The target is a small RNA 2'-O-methyltransferase from Saliniramus, possibly just one domain of it.

Target sequence: MTNFLHEARFRAVAGVLREAGARRILDLGCGDGDFILHLLDDSQIAAITGVEKDEAALGRLRTRLRDHPLARKVQIIAGDITRPPPGLPQADAIVLVEVIEHLGPGPLQALERVLLRDIAPPLAVITTPNAEMNPLLGVKPGRMRHRDHRFEWDRKRFRAWAEAVAARHGYTLDLTDIAGKHPRFGGASQMAVFARDSSGR

Starting binder: MSKYDLENMSLEEAMENFREQLREHYRERGEEPDEELVERIVDLLREFARKHGIETAGVALSYMLDQAGDSPMLRRLLERLRESLEQ

This is the structural model for those sequences.
Amino acid sequence: MTNFLHEARFRAVAGVLREAGARRILDLGCGDGDFILHLLDDSQIAAITGVEKDEAALGRLRTRLRDHPLARKVQIIAGDITRPPPGLPQADAIVLVEVIEHLGPGPLQALERVLLRDIAPPLAVITTPNAEMNPLLGVKPGRMRHRDHRFEWDRKRFRAWAEAVAARHGYTLDLTDIAGKHPRFGGASQMAVFARDSSGR
Amino acid sequence: MSKYDLENMSLEEAMENFREQLREHYRERGEEPDEELVERIVDLLREFARKHGIETAGVALSYMLDQAGDSPMLRRLLERLRESLEQ
Repeated sequence: MTNFLHEARFRAVAGVLREAGARRILDLGCGDGDFILHLLDDSQIAAITGVEKDEAALGRLRTRLRDHPLARKVQIIAGDITRPPPGLPQADAIVLVEVIEHLGPGPLQALERVLLRDIAPPLAVITTPNAEMNPLLGVKPGRMRHRDHRFEWDRKRFRAWAEAVAARHGYTLDLTDIAGKHPRFGGASQMAVFARDSSGR
Repeated sequence: MSKYDLENMSLEEAMENFREQLREHYRERGEEPDEELVERIVDLLREFARKHGIETAGVALSYMLDQAGDSPMLRRLLERLRESLEQ
């Protein structure tokens, strides 16, 4: 079920893709395809490839795409995003929507290498929770929003990680509060946009 | 006005939007809304929106409804919202 929080995150990411003119999208950790379905009505988007290791989630996504008039835009690949199968299609942009907080340190480093060294797309967009909003969401001190999260970072910590990653791989970086804009606490999520531009940006 | 366009709603328009979201939570699960509990939650959401803004209230409600999962009983949501007001 779509709600305001999910819609706000999806609109923020889709807005970046639209502004960049991205047409071929790789959705790493696509789950059961909520973001894929959000993108399908956008005529700029020519192809979306979703990569996900959870077969139950992929089964749900395949069911949602059955009889969808735009299903031909979508390719589904079962795989581990930290060690993806060979032959991923070329993409103008890669997105990770609420994915990295599920990874421990080793897998997160592996994902970084896959994403920005091995694939090295012109554009990568990453969203993750902003821990500073947790008290306003009723999350008790010392707790996280979901038991499946390995971390939830405040904005200072996410910035430090994103800046180091961008510098290591030669990407420019833009950071944005998303899914709310509280003047003190930011948004419920935060977004990093990594861009590489041979024309000088 | 779209139900996701909270920035352009008055406070009471937003409260009606939130009330309908709470009612839909019950109906999607085959239940009749507990109107007394719904109104208690809306009263707290009004206070929350006055303190933190309408958009932040909408985000909080969305998160708390996600946490309720398939349960139509929203008493834990009420407790979470009361606790968040202490921030």

Nothing was measured in a lab: the structures are computed, and each effect was called from a structure prediction model's assessment of the interface.

## Variant 1: Across three helices

The binder changes E28K, E55A, G58V and E83D were strongly disfavored by the calculation. E55 had rested against the target's F4 and G180, G58 had grazed that same phenylalanine, and the other two positions were peripheral. The variant could not be placed reliably. Shortening residue 55 or crowding position 58 may have been responsible, and the starting binder remained the working design.

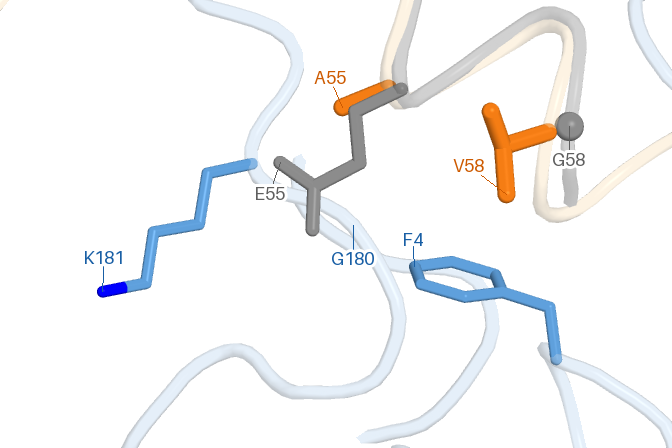
E55A and G58V laid onto the earlier design's pose near target F4, G180 and K181, with old side chains gray, new ones orange and target residues blue. These views use one predicted model apiece and draw its polar contacts as dashes; the description keeps to bonds found in a majority of the models.

## Variant 2: Tryptophan at 62

With S62W and E83D, the modelled interaction got much weaker. The small serine in helix 3 had fitted against the target's N3 and L5 and hydrogen-bonded to the backbone of its F4. Tryptophan touched only that phenylalanine, while binder S84 lost contact with target L136. The large ring probably did not fit, though E83D may have contributed. Both were dropped.

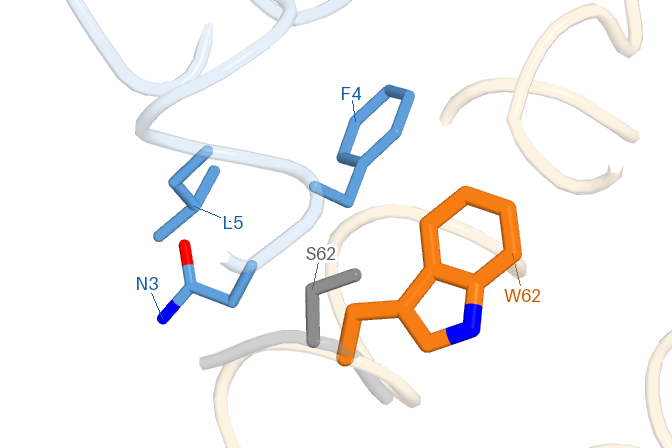
S62W beside target N3, F4 and L5.

## Variant 3: Aspartate at 62, phenylalanine at 63

Together, S62D, Y63F, R80K and E83R were expected to hurt, and none was kept. D62 accepted hydrogen bonds from the backbone of target F4 and L5, but binder D66 lost its bond to target N3. F63 still lay against the target's L137, V139 and R145, without the hydroxyl that had bonded to the R145 backbone. Those lost bonds may have mattered, as might placing R83 near the target's like-charged K140.

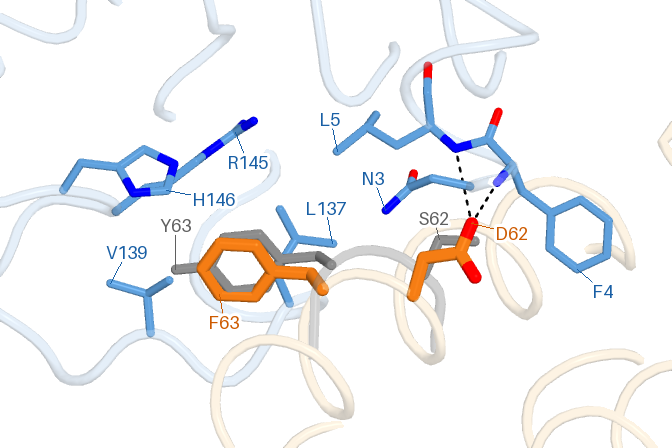
Y63F and S62D with target N3, F4, L5, L137, V139, R145 and H146.

## Variant 4: Helices 2 and 3 and the tail

F48M, E55Q, Q67D and Q87Y were predicted to be neutral as a set. Methionine only brushed target L136, where phenylalanine had sat firmly, and Q55 kept target G180 but left target F4. At the binder's tail, Y87 stayed against target P135 and added a backbone hydrogen bond to target R184. Gains and losses may have cancelled, and the working design stayed as it was.

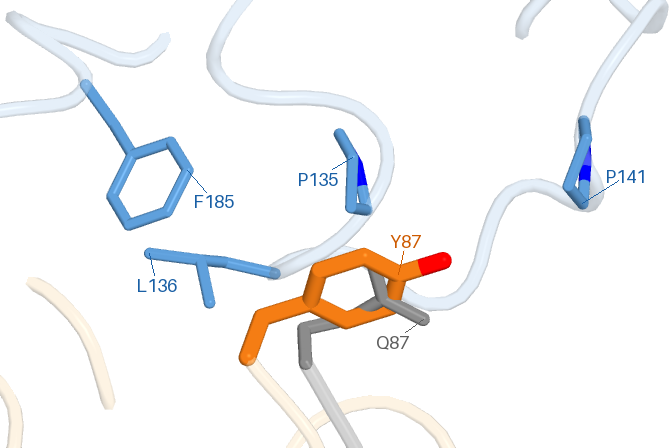
Q87Y near target P135, L136, P141 and F185.

## Variant 5: Two hydroxyls removed

The calculation favored Y4F with S84A. In the binder's opening loop, the new phenylalanine kept tyrosine's contacts with target F4 and E7 and also met target N3. In helix 4, alanine touched target L136 just as serine had. Alanine suits both a helix and a nonpolar neighbor, a plausible source of the gain, but neither change was tested alone. Both entered the working design.

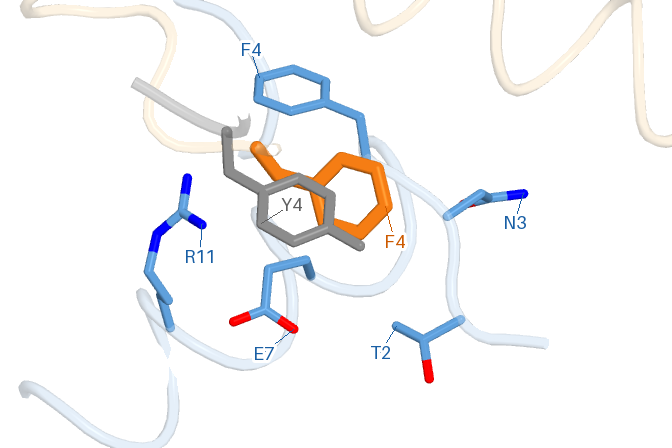
Y4F with target T2, N3, F4, E7 and R11.

## Variant 6: A pair of tryptophans

F48W and G58W were predicted to be highly deleterious and were discarded. Binder F48 had covered target L136, and G58 had sat at the edge of target F4. No dependable complex emerged, so the new contacts are unknown. Putting the largest side chain where glycine had none could easily have forced the surfaces apart.

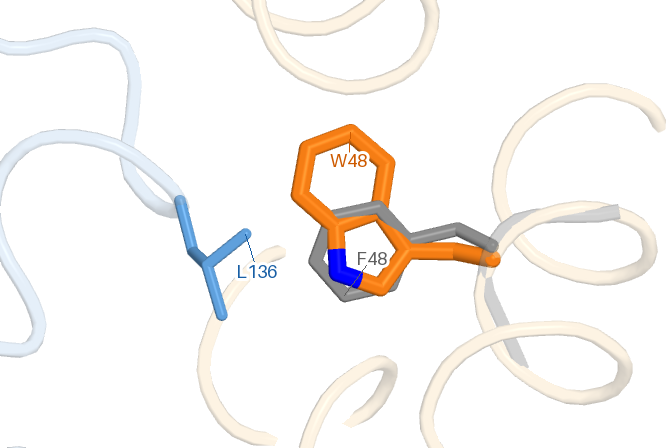
F48W beside target L136.

## Variant 7: A pair of lysines

E55K and M64K were expected to hurt badly, and the working design was left alone. The first reversed a charge beside target F4 and G180, and the second replaced a methionine lying against target L137. The model found no convincing arrangement. Burying a charge against nonpolar side chains is costly, which could apply at either position.

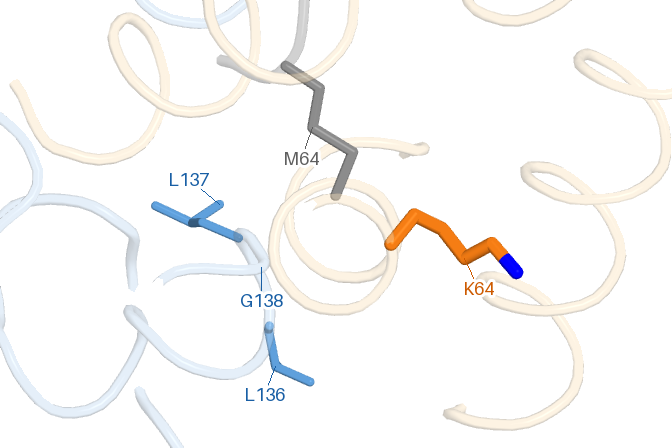
M64K laid onto the earlier design's pose near target L136, L137 and G138.

## Variant 8: Glutamine at 64

The calculation was indifferent to M64Q with L78V, so neither was adopted here. Glutamine traded methionine's nonpolar contact with target L137 for a hydrogen bond to that residue's backbone, and binder A60 came up against the leucine. Residue 78 stayed clear of the target. Position 64 apparently accepted a polar group that was uncharged and had a partner.

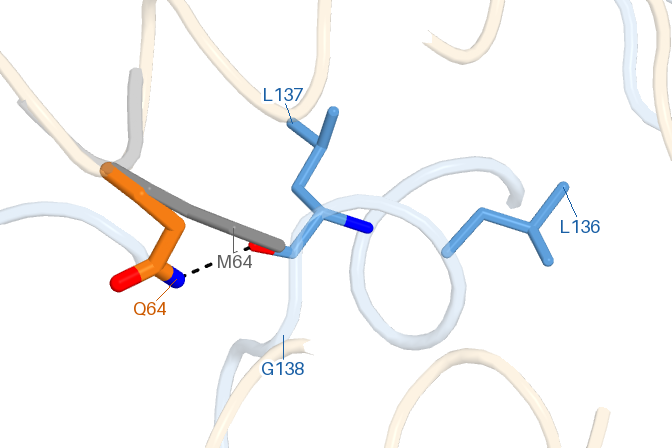
M64Q with target L136, L137 and G138.

## Variant 9: Three aliphatic side chains and a glycine

The modelled interaction weakened sharply with L6V, E55I, S62L and E83G, and all were rejected. Binder L6, E55 and S62 had all engaged target F4, and the variant had no trustworthy placement. Like tryptophan before it, leucine at 62 could not replace serine's hydrogen bond to the target backbone. Glycine may also have loosened helix 4.

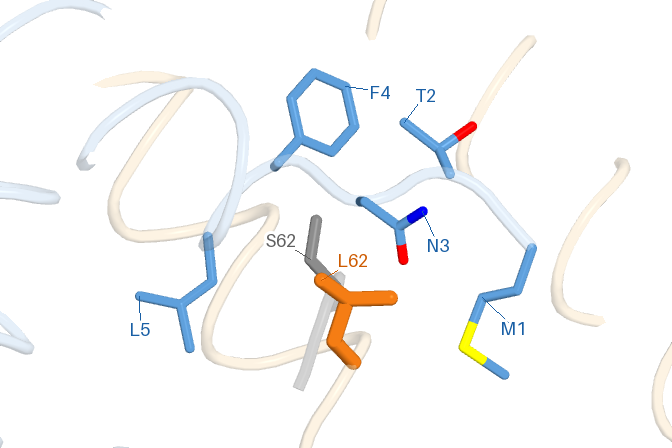
S62L beside target M1, T2, N3, F4 and L5.

## Variant 10: Positions 48, 58, 83 and 84

F48N, G58P, E83D and A84M were predicted to do major harm and went no further. Binder F48 and A84 had both touched target L136, so one of its partners became polar and the other much longer. Proline at 58 risked kinking helix 3. With the complex too uncertain to read, these explanations could not be separated.

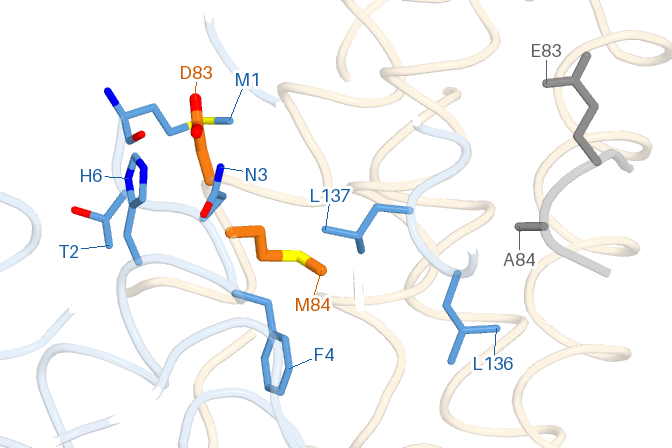
A84M and E83D laid onto the earlier design's pose, with target M1, T2, N3, F4, H6, L136 and L137.

## Variant 11: Aromatics at both ends

F4Y with Q87F left the modelled interaction about the same and was not retained. The restored tyrosine touched target N3, F4 and E7, as phenylalanine had. F87 kept target P135 but lost glutamine's contact with target L136. The tolerance for tyrosine hints that S84A mattered more in variant 5, although Q87F clouds the comparison.

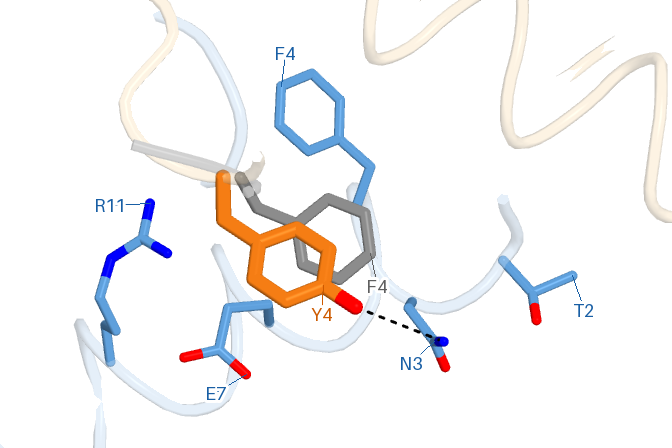
F4Y with target T2, N3, F4, E7 and R11.

## Variant 12: Glutamates in helix 3

D66E and Q67E were predicted to make little difference. The longer E66 hydrogen-bonded to target H6 in place of N3, and E67 bonded to target H146, which glutamine had only skimmed. Such polar contacts probably gain little when water competes for them. The working design kept D66 and Q67.

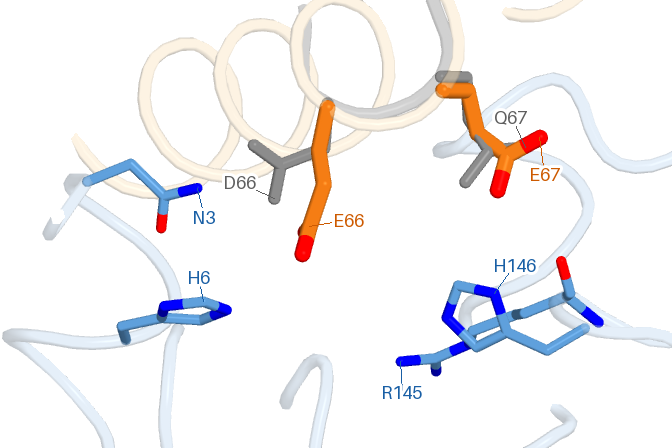
D66E and Q67E with target N3, H6, R145 and H146.

## Variant 13: Positions 4, 28, 48 and 62

The calculation heavily disfavored F4I, E28D, F48K and S62Y, which were set aside. Binder F4 and E28 had touched the target's N-terminal stretch, F48 had covered its L136, and S62 had bonded to its backbone. The variant's position on the target was unresolved. A charge beside the leucine and another bulky residue at 62 were both plausible causes.

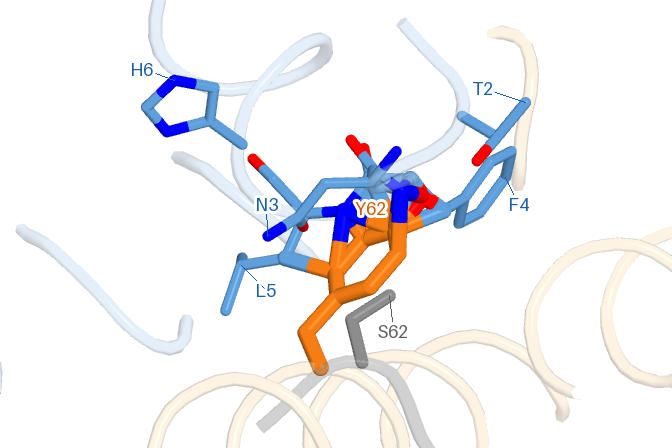
S62Y beside target T2, N3, F4, L5 and H6.

## Variant 14: Positions 2 and 48

S2A and F48L made the modelled interaction far weaker, and neither was kept. Binder S2 had no lasting target contact, so suspicion falls on the loss of the ring against target L136. Yet methionine had been tolerated at 48 in variant 4. Leucine's branched shape might fit less well, but without a credible complex the contacts cannot explain the result.

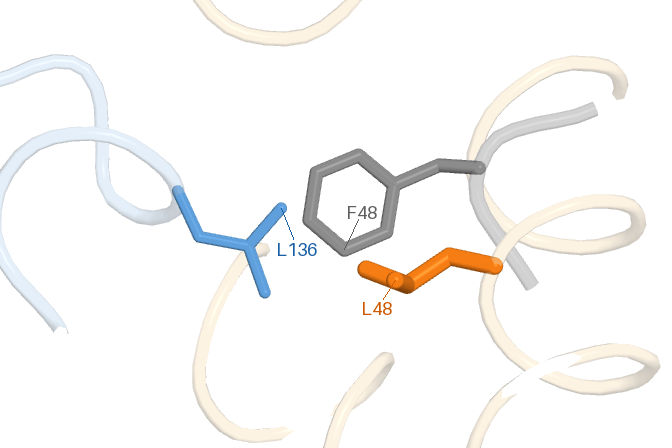
F48L beside target L136.

## Variant 15: Two reversions and two arginines

F4Y, E28R, A84S and Q87R were predicted to be deleterious and were not carried forward. Binder Y4 still touched target F4 and E7, while residue 28 lost target M1. S84 and R87 both hydrogen-bonded to the backbone of target P135, and R87 also to that of V139, but the arginine gave up target L136. Nonpolar cover of that leucine may have been worth more than the added bonds.

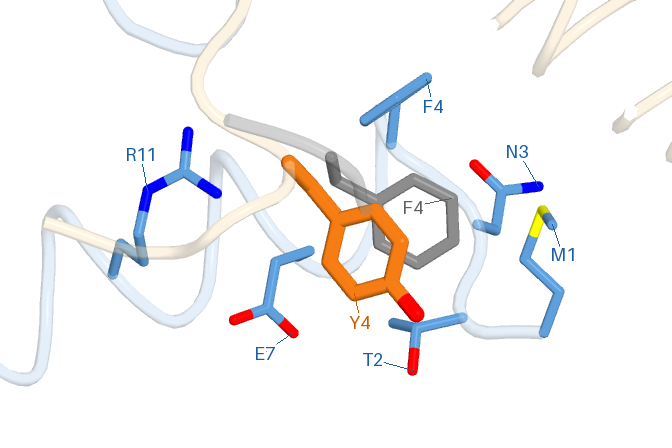
F4Y with target M1, T2, N3, F4, E7 and R11.

## Variant 16: Positions 59, 64, 80 and 87

V59L, M64Q, R80N and Q87V were expected to help, and all joined the working design. Valine at 59 had touched only target F4, whereas leucine also reached target L5, A179 and A188, apparently filling a nonpolar hollow. Q64 again bonded to the backbone of target L137. N80 hydrogen-bonded to target K140, replacing an arginine that might have repelled it, and V87 added target F185 to its contacts with P135 and L136.

M64Q had looked neutral in variant 8, so the other changes are likelier sources of the gain, though none was isolated.

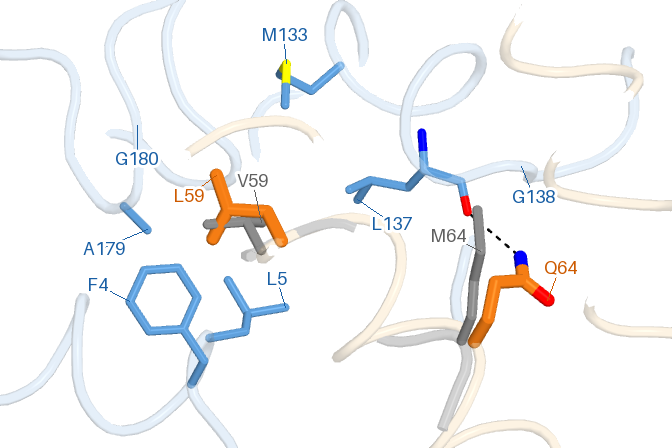
V59L and M64Q with target F4, L5, M133, L137, G138, A179 and G180.

## Variant 17: Phenylalanine at 59, proline at 83

With L59F and E83P, the modelled interaction held roughly steady. The ring kept target F4, L5 and A179 and exchanged A188 for A8 and G180, while binder E55 lost its contacts with target F4 and G180. Proline removed E83's salt bridge to target K140. These shifts may have offset one another, and neither change was taken up.

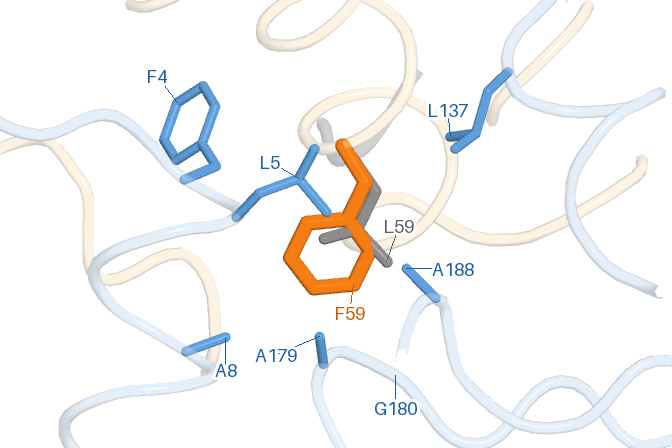
L59F with target F4, L5, A8, L137, A179, G180 and A188.

## What the predictions favor

The best design was variant 16, carrying Y4F, V59L, M64Q, R80N, S84A and Q87V. Its interface was modelled with confidence, and its predicted interaction was much stronger than the starting binder's.

Final binder: MSKFDLENMSLEEAMENFREQLREHYRERGEEPDEELVERIVDLLREFARKHGIETAGLALSYQLDQAGDSPMLRRLLENLREALEV

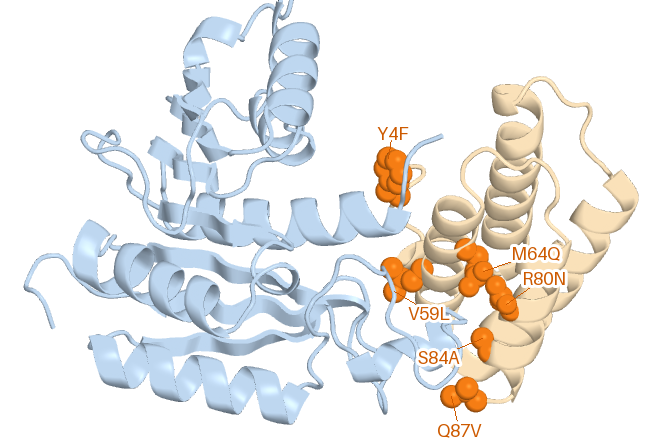
The whole final complex, with the target pale blue, the binder pale orange and side chains that differ from the start as orange spheres.

The predictions favor nonpolar cover for two target patches. Around the target's F4 and L5, the binder supplies an aromatic at 4, leucine at 6, and leucine or phenylalanine at 59. Around the target's P135, L136 and L137, it supplies F48, H52, T56, A60, Y63, a small alanine at 84 and valine at 87.

Well-placed polar groups complete the modelled interface. Binder S62, Y63 and Q64 hydrogen-bond to the target backbone, H52 bonds to target H182, and N80 and E83 meet target K140. Glutamate or glutamine suited position 55, while 66 and 67 looked forgiving.

Most changes came in groups, so the warnings are inferences. The calculations argue against bulk at 62, replacing glycine at 58, lysine at 55 or 64, and giving up phenylalanine at 48, where only methionine appeared tolerable.